Engineer: What is the target?

Analyst: A bAvd-like domain-containing protein from Bacteroidales, possibly just one domain of it. The site is a largely helical surface mixing charged and hydrophobic side chains. All structures and binding effects here are computed, not measured.

Engineer: The target sequence is: MIASETQVWRDTERLVSYLIDITMLFPKAYKFTIGQKITNVSLELFEYIQLANMTTDVNNRKRYLQGFQVKFELLKVLLRLSTEKKVITLKQTASITTIVVGIGKQISAWKNRQ

The starting antibody Fv is: VH: DVQLQESGPSLVKPSQTLSLTCSVTGDSFFLLHWSWIRKFPGNRLEYMGFVAEEGNTVYNPSLKSRISITRDTSKNQYYLDLNSVTTEDTATYYCANRTMQYWGQGTLVTVSA VL: DIVLTQSPATLSVTPGNSVSLSCRASQSVNLLLHWYQQKSHESPRLLIKYGKFRASGIPSRFSGSGSGTDFTLSINSVETEDFGMYFCQQIQSPHATFGGGTKLEIK

Predicted starting complex, target first:
């Protein structure tokens, strides 16, 4: 396990932990709809990182990292919708954007090394 | 990386207030909710509550009349105050973030005359 | 509050055999359930996060499954260092309750 793989795991877990805590407080109209979807999609990110870390096949690793990127784009759409519905604040959105950009760069770099 | 460390007295007399500090070091920017948990001598775990970044709290209903969890963001510290303790409050106390990514080493507090 | 019921309370096993530990929630916790190992005088050790993801450094003989209200921790080929207490915890609700635990002991 190399240091960059450890960092993207930690950053993704920090993001997921943050999202679990804020969606927990969503109004009922959004908690079990968009909130639950945010939680579920963010947990799928762990699955892709785990698969990418476990495989020794370069082509499979690229495929798993691409899968992460697809789900990551969906997560970004859900977060944008949450901001538009005002169930997350502009301040929360700014905090999320910082870590999202970092994770995206780390996943792209990992995929490019394959 | 984030590290949590509990500190405070190891012995407290009945009827006094048990006061503990959790010191947080490292990059905790996105870790919003900070919890206290305790483990009783019989190994039962009890979630005590958390304090949010904004100062809001959620407490275990069984402790609600006696517990206070507060924070000092300038020191990156979080505090547990448990009032009117009895020998039944003897336990190992842990601080952790609410999603349990980070967990302190724990500190044994004995309540005895 | 969400009540977590762990069964059995005590499980005796001969090393080398496999076991399954149950955690049932009084209402859905989605995927937001953790499993811990607790040995004497140690901090609880996170084994499985979010129902099925093995924490860093946890041997592959540990696995988790389930969602909603029914969760299982499986230990394939139990080793002597595995004996101790096992707890589940939900983080779906703000009051993140623990189960009562299962003691895994040598038969």
């Amino acid at each position: 396990m190399i240091a960059s793989e450890t960092q993207v795991w930690r950053d993704t877990e920090r993001l997921v932990s943050y999202l679990i805590d804020i969606t927990m407080l969503f109004p009922k109209a959004y908690k079990f709809t968009i909130g639950q979807k945010i939680t579920n999609v963010s947990l799928e990110l762990f699955e892709y990182i785990q698969l990418a870390n476990m495989t020794t096949d370069v082509n499979n690793r690229k495929r798993y990292l691409q899968g992460f990127q697809v789900k990551f784009e969906l997560l970004k759409v859900l977060l944008r919708l949450s901001t538009e519905k005002k169930v997350i604040t502009l301040k929360q959105t700014a905090s999320i954007t910082t870590i999202v950009v970092g994770i995206g760069k780390q996943i792209s770099a990992w995929k490019n090394r394959q | 990386d984030v590290q949590l460390q509990e500190s405070g007295p190891s012995l407290v007399k009945p009827s006094q207030t048990l006061s503990l500090t959790c010191s947080v070091t490292g990059d905790s920017f996105f870790l919003l909710h900070w919890s206290w948990i305790r483990k009783f001598p019989g190994n039962r775990l009890e979630y005590m509550g958390f304090v949010a970044e904004e100062g809001n709290t959620v407490y275990n209903p069984s402790l609600k009349s006696r517990i206070s969890i507060t924070r000092d963001t300038s020191k990156n510290q979080y505090y547990l105050d448990l009032n009117s303790v009895t020998t039944e409050d003897t336990a190992t106390y842990y601080c952790a973030n609410r999603t349990m990514q980070y967990w302190g080493q724990g500190t044994l507090v004995t309540v005895s005359a | 509050d969400i009540v977590l019921t762990q069964s059995p309370a005590t499980l005796s096993v001969t090393p080398g055999n496999s076991v399954s530990l149950s955690c049932r929630a009084s209402q859905s916790v989605n995927l937001l359930l953790h499993w811990y190992q607790q040995k004497s005088h140690e901090s609880p050790r996170l084994l499985i996060k979010y129902g099925k993801f093995r924490a860093s450094g946890i041997p592959s003989r540990f696995s988790g499954s389930g969602s909603g209200t029914d969760f299982t921790l499986s230990i394939n080929s139990v080793e002597t260092e595995d004996f101790g207490m096992y707890f589940c915890q939900q983080i779906q609700s703000p009051h993140a309750t623990f189960g009562g635990g299962t003691k895994l002991e040598i038969k």

Numbering is sequential along each chain. H: and L: mark the antibody's heavy and light chains; unprefixed residues are the target's.

Take H:Arg98→Trp with L:Lys49→Leu. The arginine, in CDR-H3, forms a salt bridge with Asp21 and lies against Met24; the framework lysine pairs with Glu13. Is this favourable or unfavourable for binding?

Analyst: Strongly unfavourable, by prediction. No reliable bound arrangement emerges. Losing both charge pairs is a plausible cause, though their shares can't be separated.

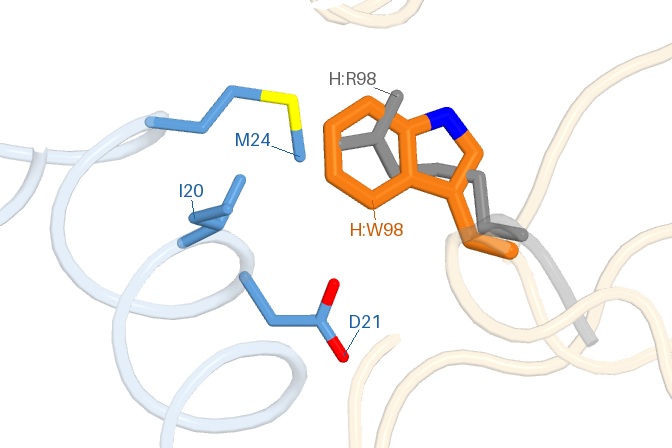
H:Arg98→Trp near Ile20, Asp21 and Met24, with the old side chain gray, the new one orange and target residues blue. In every panel, a dashed line is a polar contact in that particular model; the text follows the consensus of the predictions, so the two can differ.

Engineer: Consider H:Leu32→Ser, H:His33→Phe and L:Gln92→Phe. In CDR-H1, the leucine rests on Tyr18 and the histidine on Asp21; the CDR-L3 glutamine grazes Met24 and Phe32. Does affinity go up or down?

Analyst: Up, in the prediction, so this variant becomes the running best. H:Phe33 lies across Asp21, Ile22, Met24 and Leu25, with a backbone hydrogen bond to Asp21. H:Ser32 and L:Phe92 make only slight contact, while H:Leu31 replaces H:Phe30 against Tyr18. Covering hydrophobic surface with the new heavy-chain ring may help, but no mutation is isolated.

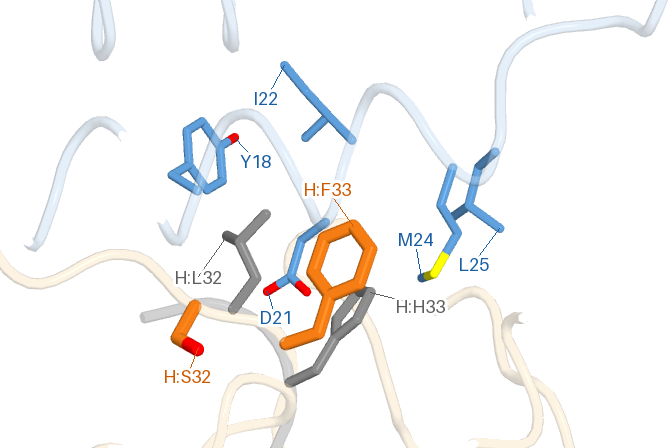
H:His33→Phe and H:Leu32→Ser beside Tyr18, Asp21, Ile22, Met24 and Leu25.

Engineer: Building on that, take H:Thr99→Ser, H:Tyr102→Ser and L:Ile91→Tyr. The threonine nestles against Ser17 and hydrogen-bonds to it, the tyrosine skims Arg14, and the isoleucine skims Ile20 and Met24. Do they raise, lower or preserve binding?

Analyst: They lower predicted binding. H:Ser99 keeps the hydrogen bond but loses the packing, perhaps for want of threonine's methyl group. H:Ser102 makes no lasting contact, and L:Tyr91 settling against Ile20 apparently doesn't compensate.

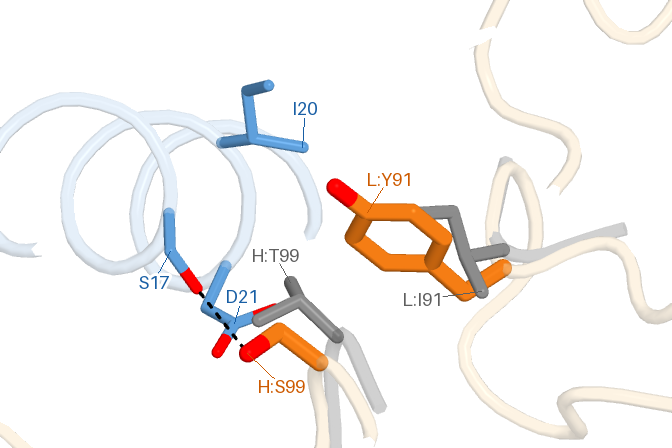
H:Thr99→Ser and L:Ile91→Tyr with Ser17, Ile20 and Asp21.

Engineer: How about H:Phe50→Leu, H:Glu53→Tyr and L:Lys49→Leu? In CDR-H2, the phenylalanine covers Met24 and Leu25 and the glutamate brushes Tyr18. The lysine pairs with Glu13 and leans on Phe46.

Analyst: The prediction is unfavourable. H:Leu50 loses hold of the target, H:Tyr53 only grazes Lys91, and L:Leu49 keeps Phe46 but cannot form a salt bridge. The lost hydrophobic cover and lost charge pair could both matter.

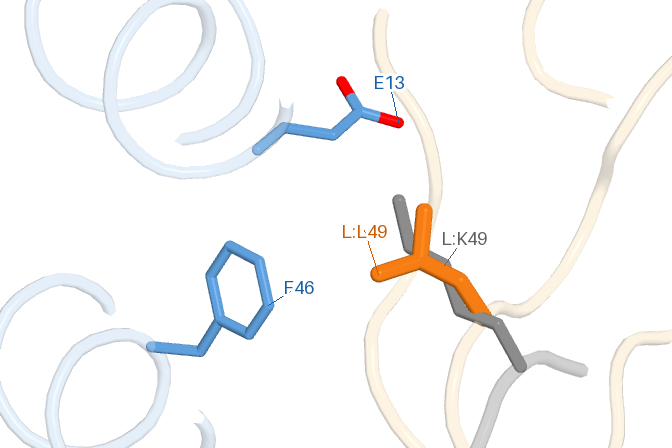
L:Lys49→Leu near Glu13 and Phe46.

Engineer: Which way do H:Ser32→Val and H:Met100→Arg push affinity? The serine just reaches Asp21, and the CDR-H3 methionine has no consistent contact.

Analyst: Up, as modelled, and both carry forward into the new running best. H:Arg100 lies along Glu13, Arg14 and Ser17, while H:Val32 brushes Arg14 and Tyr18. H:Phe30 gains a backbone hydrogen bond to Arg14 and H:Leu31 now rests on that arginine, though H:Thr99 loses its bond to Ser17. The added contact may outweigh having like charges close together at H:Arg100 and Arg14; neither mutation can be credited alone.

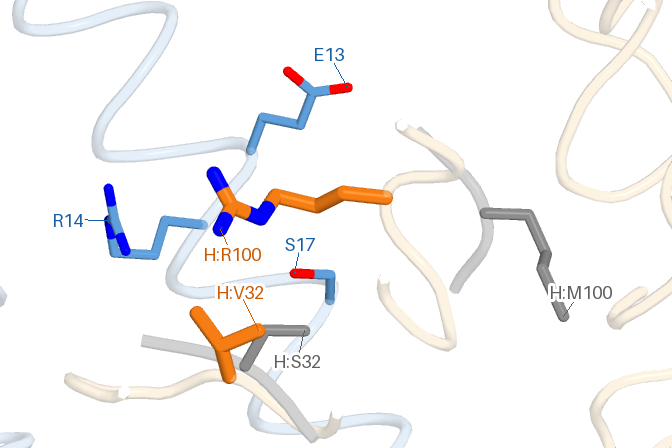
H:Met100→Arg and H:Ser32→Val near Glu13, Arg14 and Ser17, with the old binder overlaid on the new pose.

Engineer: From there, what do H:Leu31→Asn and H:Thr99→Ser do to binding? The leucine sits among Arg14, Tyr18, Ser95 and Ile99. The threonine touches Ser17 and now hydrogen-bonds to Asp21.

Analyst: They are expected to lower it. H:Asn31 makes no stable contact, and H:Ser99 keeps Ser17 but drops the Asp21 bond. H:Phe30 moves against Arg14, Leu15 and Tyr18, losing its backbone bond. A small polar residue probably substitutes poorly for leucine in that partly hydrophobic patch.

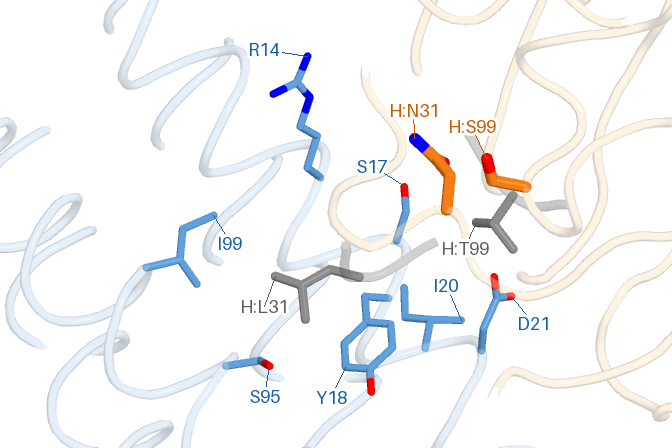
H:Thr99→Ser and H:Leu31→Asn amid Arg14, Ser17, Tyr18, Ile20, Asp21, Ser95 and Ile99.

Engineer: Suppose H:Leu31→Asn and H:Thr99→Ser come with L:Ile91→Leu, whose isoleucine lightly touches Ile20 and Met24. Favourable or unfavourable?

Analyst: Unfavourable against the running best, the prediction says. H:Asn31 again sits clear, H:Ser99 only skims Ser17 and Asp21, and L:Leu91 grazes Met24. The light-chain swap seems to offer nothing to replace the heavy-chain losses.

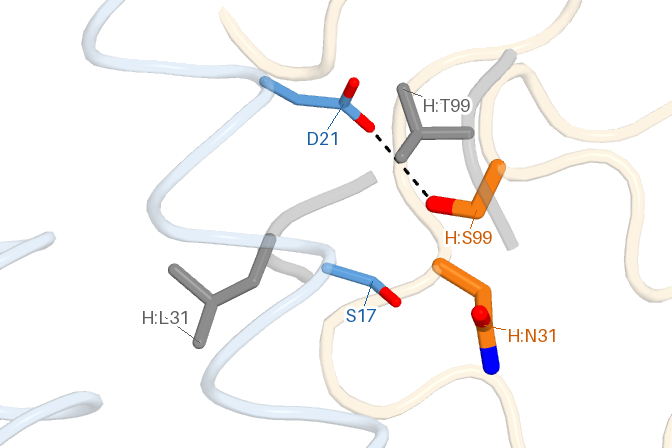
H:Leu31→Asn and H:Thr99→Ser with Ser17 and Asp21, the old binder superimposed on the new pose.

Engineer: What's your view of H:Glu54→Leu, H:Arg98→Ala and L:Leu31→Ile? The glutamate touches Gln92, the arginine holds Asp21 and Met24, and the CDR-L1 leucine meets Leu43.

Analyst: Predicted affinity goes far down. L:Ile31 keeps Leu43, but H:Leu54 and H:Ala98 lose contact and the binder shifts. Alanine has neither arginine's charge nor its reach, making the missing salt bridge a leading suspect.

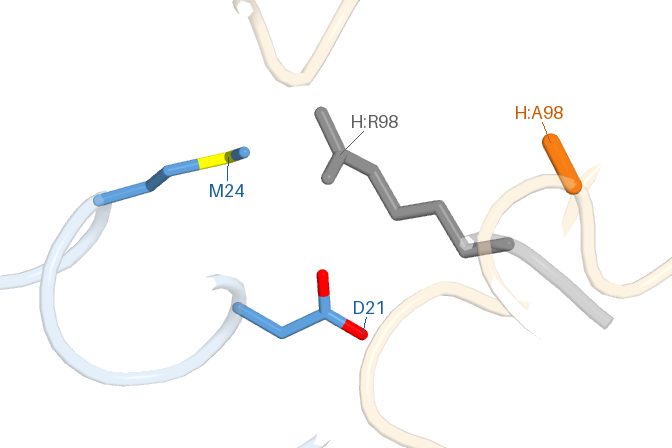
H:Arg98→Ala beside Asp21 and Met24.

Engineer: Do H:Glu53→Asp and L:Ile91→Leu raise, lower or preserve binding? The glutamate brushes Tyr18 and Ser95; the isoleucine, Ile20 and Met24.

Analyst: They roughly preserve it in the model, so the running best stands. H:Asp53 hydrogen-bonds to Tyr18 and Gln92, H:Glu54 bonds to Thr89, and L:Leu91 stays marginal. But H:Phe30 loses its Arg14 bond and H:Phe33 leaves Tyr18. Gains and losses may cancel, especially as new hydrogen bonds must displace bonds to water.

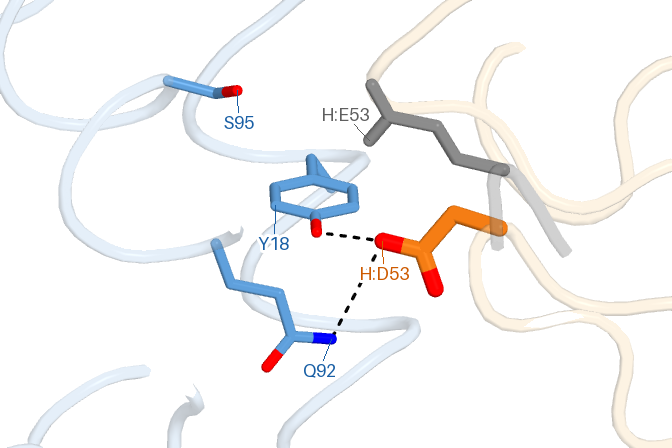
H:Glu53→Asp with Tyr18, Gln92 and Ser95.

Engineer: Is H:Arg98→Asn with L:Leu31→Lys favourable or unfavourable? The old residues supply the Asp21 salt bridge and the contacts with Met24 and Leu43.

Analyst: Very unfavourable, as computed. L:Lys31 still lies against Leu43, but H:Asn98 only skims Ser17, Tyr18 and Asp21. A short neutral amide is probably a poor stand-in for the charge pair, and lysine brings a charge beside a hydrophobic residue.

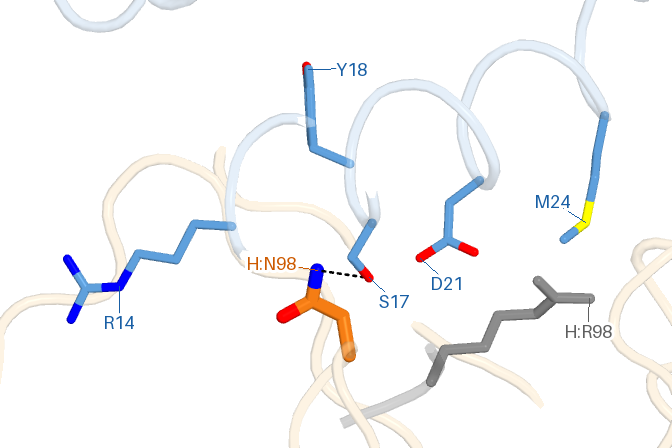
H:Arg98→Asn among Arg14, Ser17, Tyr18, Asp21 and Met24.

Engineer: Consider H:Leu31→Asp, H:Arg98→Asn and L:Ile91→Leu. These replace the leucine in the Tyr18 patch, the partner of Asp21 and the isoleucine skimming Ile20 and Met24. Up or down?

Analyst: Down, by prediction. H:Asn98 hydrogen-bonds to Asp21 here, but H:Asp31 finds no lasting partner and L:Leu91 just reaches Met24. The H:Asp27 salt bridge to Arg14 also goes. A neutral hydrogen bond seems insufficient to cover these losses.

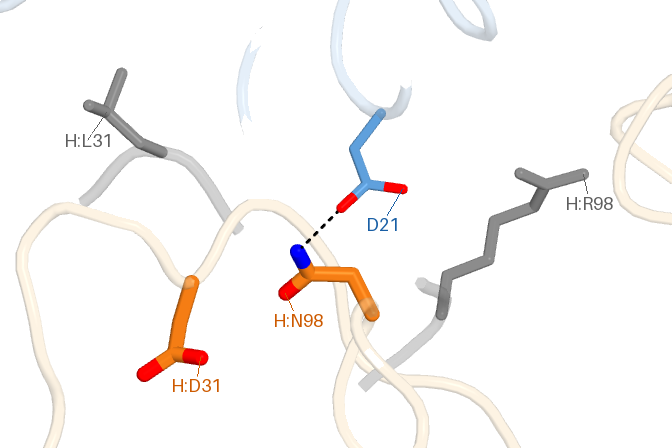
H:Leu31→Asp and H:Arg98→Asn with Asp21, the old binder laid over the new pose.

Engineer: And just H:Arg98→Asn and L:Ile91→Leu, replacing the same contacts around Ile20, Asp21 and Met24?

Analyst: They lower predicted binding greatly. H:Asn98 hydrogen-bonds to Ser17 instead of Asp21, and L:Leu91 remains peripheral. Since L:Ile91→Leu also appears in a neutral variant, losing the arginine is the likelier cause. The contacts don't clearly explain why including H:Leu31→Asp softens the drop.

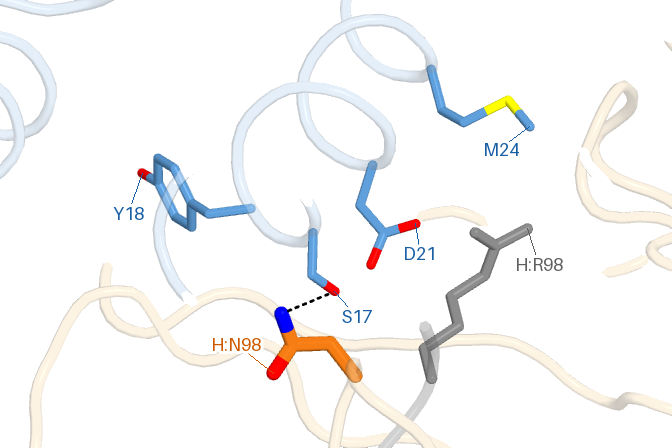
H:Arg98→Asn near Ser17, Tyr18, Asp21 and Met24.

Engineer: How would you judge H:Val32→Ile, H:Phe33→Ile and L:Tyr50→Asp? The valine brushes Arg14 and Tyr18. The phenylalanine spans Tyr18, Asp21, Ile22, Met24 and Leu25, and the CDR-L2 tyrosine covers Ile20, Leu43 and Phe46.

Analyst: As markedly unfavourable in the model. H:Ile32 gains Tyr18, Asp21 and Ile22, but H:Ile33 keeps only Asp21 and Leu25, and L:Asp50 only Leu43. Several CDR-H1 contacts with Arg14 vanish too. Removing both broad rings, and putting a carboxylate against hydrophobic surface, probably costs more than H:Ile32 returns.

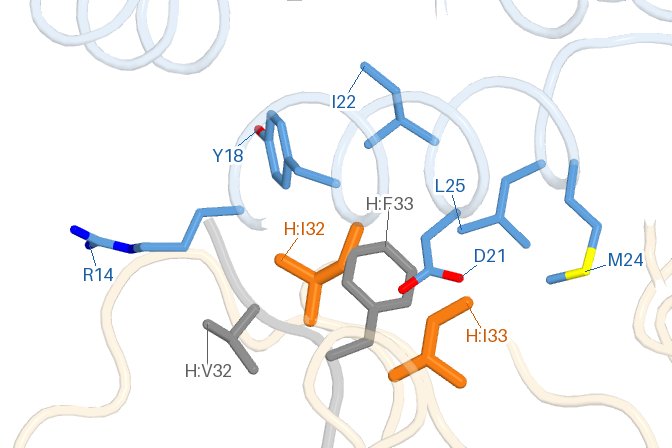
H:Phe33→Ile and H:Val32→Ile with Arg14, Tyr18, Asp21, Ile22, Met24 and Leu25.

Engineer: Do H:Phe50→Met and H:Arg98→Tyr move affinity up or down? Both old residues touch Met24; the ring also meets Leu25, and the arginine pairs with Asp21.

Analyst: Sharply down, the prediction says. H:Tyr98 retains Met24 but not Asp21, and H:Met50 only grazes Leu25. Bulk at H:98 apparently doesn't replace charge, though the lost ring may contribute.

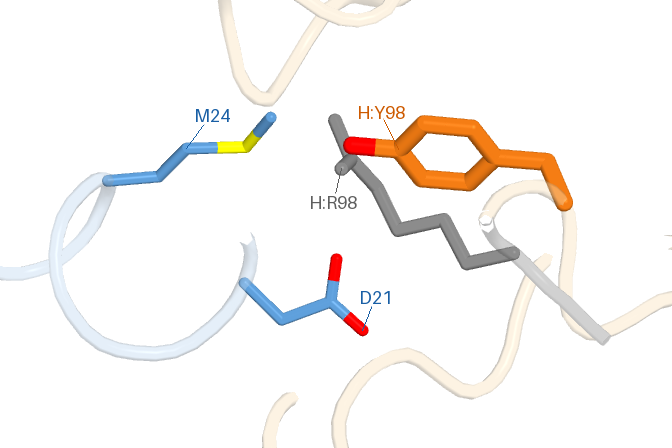
H:Arg98→Tyr next to Asp21 and Met24.

Engineer: What happens to binding with H:Arg98→Gln and H:Thr99→Ile? Both old residues bond to Asp21, while touching Met24 and Ser17 respectively.

Analyst: It is predicted to fall a long way. H:Gln98 has no persistent contact, and H:Ile99 presses against Asp21 without a hydroxyl to offer it. That likely leaves the carboxylate partly covered and short of polar partners.

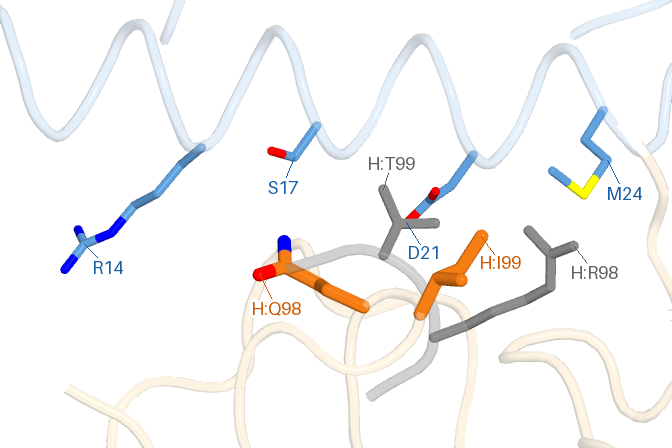
H:Thr99→Ile and H:Arg98→Gln with Arg14, Ser17, Asp21 and Met24, the old binder overlaid on the new pose.

Engineer: Take H:Leu31→Phe, H:Phe50→Arg and L:Arg54→Lys. The leucine fills the Tyr18 patch, the phenylalanine covers Met24 and Leu25, and the arginine brushes Gln50. Favourable or unfavourable?

Analyst: Unfavourable, as modelled. The binder shifts, H:Phe31 and L:Lys54 make no regular contact, and H:Arg50 only skims Leu25. Hydrophobicity alone may not suffice at H:31, and a charged group probably suits Met24 and Leu25 poorly.

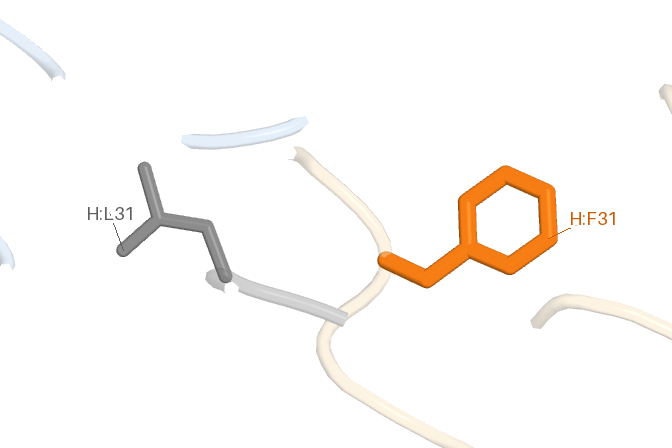
H:Leu31→Phe with the old binder superimposed on the new pose and no target residue near enough to draw.

Engineer: Where does affinity go with H:Phe50→Trp, L:Asn30→Leu and L:Phe92→Leu? The heavy-chain ring covers Met24 and Leu25, the asparagine hydrogen-bonds to Asn40, and the light-chain ring now rests on Lys31 and Phe32.

Analyst: Steeply down, by prediction. H:Trp50 keeps both partners, but H:Phe33 loses Met24 and L:Pro94 loses Met24 and Leu25, perhaps crowded by the larger ring. L:Leu30 brushes Gln36 and Asn40 without the hydrogen bond, and L:Leu92 only grazes Met24. Any of these mutations could contribute.

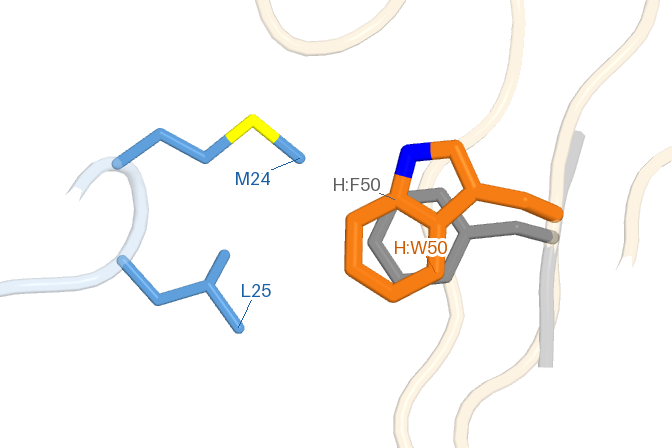
H:Phe50→Trp against Met24 and Leu25.

Engineer: Which design is best overall?

Analyst: The one carrying H:Leu32→Val, reached through serine, H:His33→Phe, H:Met100→Arg and L:Gln92→Phe. It is predicted to bind far better than the start, with a confidently modelled interface.

Its sequence is: VH: DVQLQESGPSLVKPSQTLSLTCSVTGDSFFLVFWSWIRKFPGNRLEYMGFVAEEGNTVYNPSLKSRISITRDTSKNQYYLDLNSVTTEDTATYYCANRTRQYWGQGTLVTVSA VL: DIVLTQSPATLSVTPGNSVSLSCRASQSVNLLLHWYQQKSHESPRLLIKYGKFRASGIPSRFSGSGSGTDFTLSINSVETEDFGMYFCQQIFSPHATFGGGTKLEIK

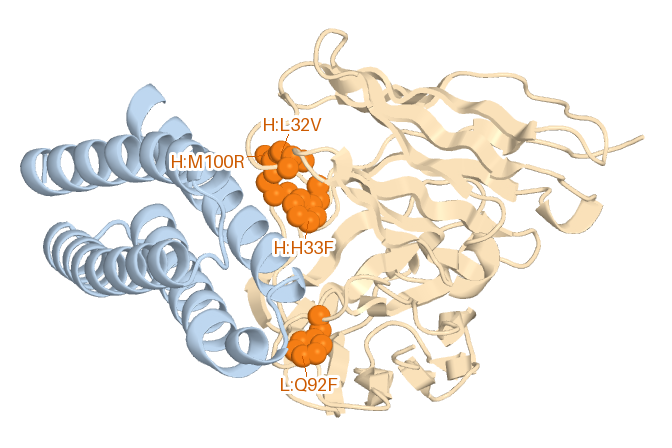
The whole final complex, with the target pale blue, the binder pale orange and side chains that differ from the start as orange spheres.

Engineer: So what does this target want from a binder?

Analyst: The predictions most consistently favour a long, positive side chain at H:98, pairing with Asp21 and lying against Met24, with H:Thr99 hydrogen-bonding alongside. They favour phenylalanines at H:33 and H:50 over Met24 and Leu25, leucine at H:31 against Tyr18 and Ile99, and aromatic cover from L:Tyr50 over Ile20, Leu43 and Phe46. The best design also has H:Arg100 along Glu13, Arg14 and Ser17, and L:Phe92 on Lys31 and Phe32. It keeps the polar pairs of H:Asp27 with Arg14, L:Lys49 with Glu13, L:Lys52 with Glu47, and L:Asn30 with Asn40.

Because the mutations come in groups, individual roles remain inferences. Still, the predictions argue against neutral replacements at H:98, charges on the hydrophobic patches, resizing well-seated side chains, and adding hydrogen bonds at the expense of existing contacts.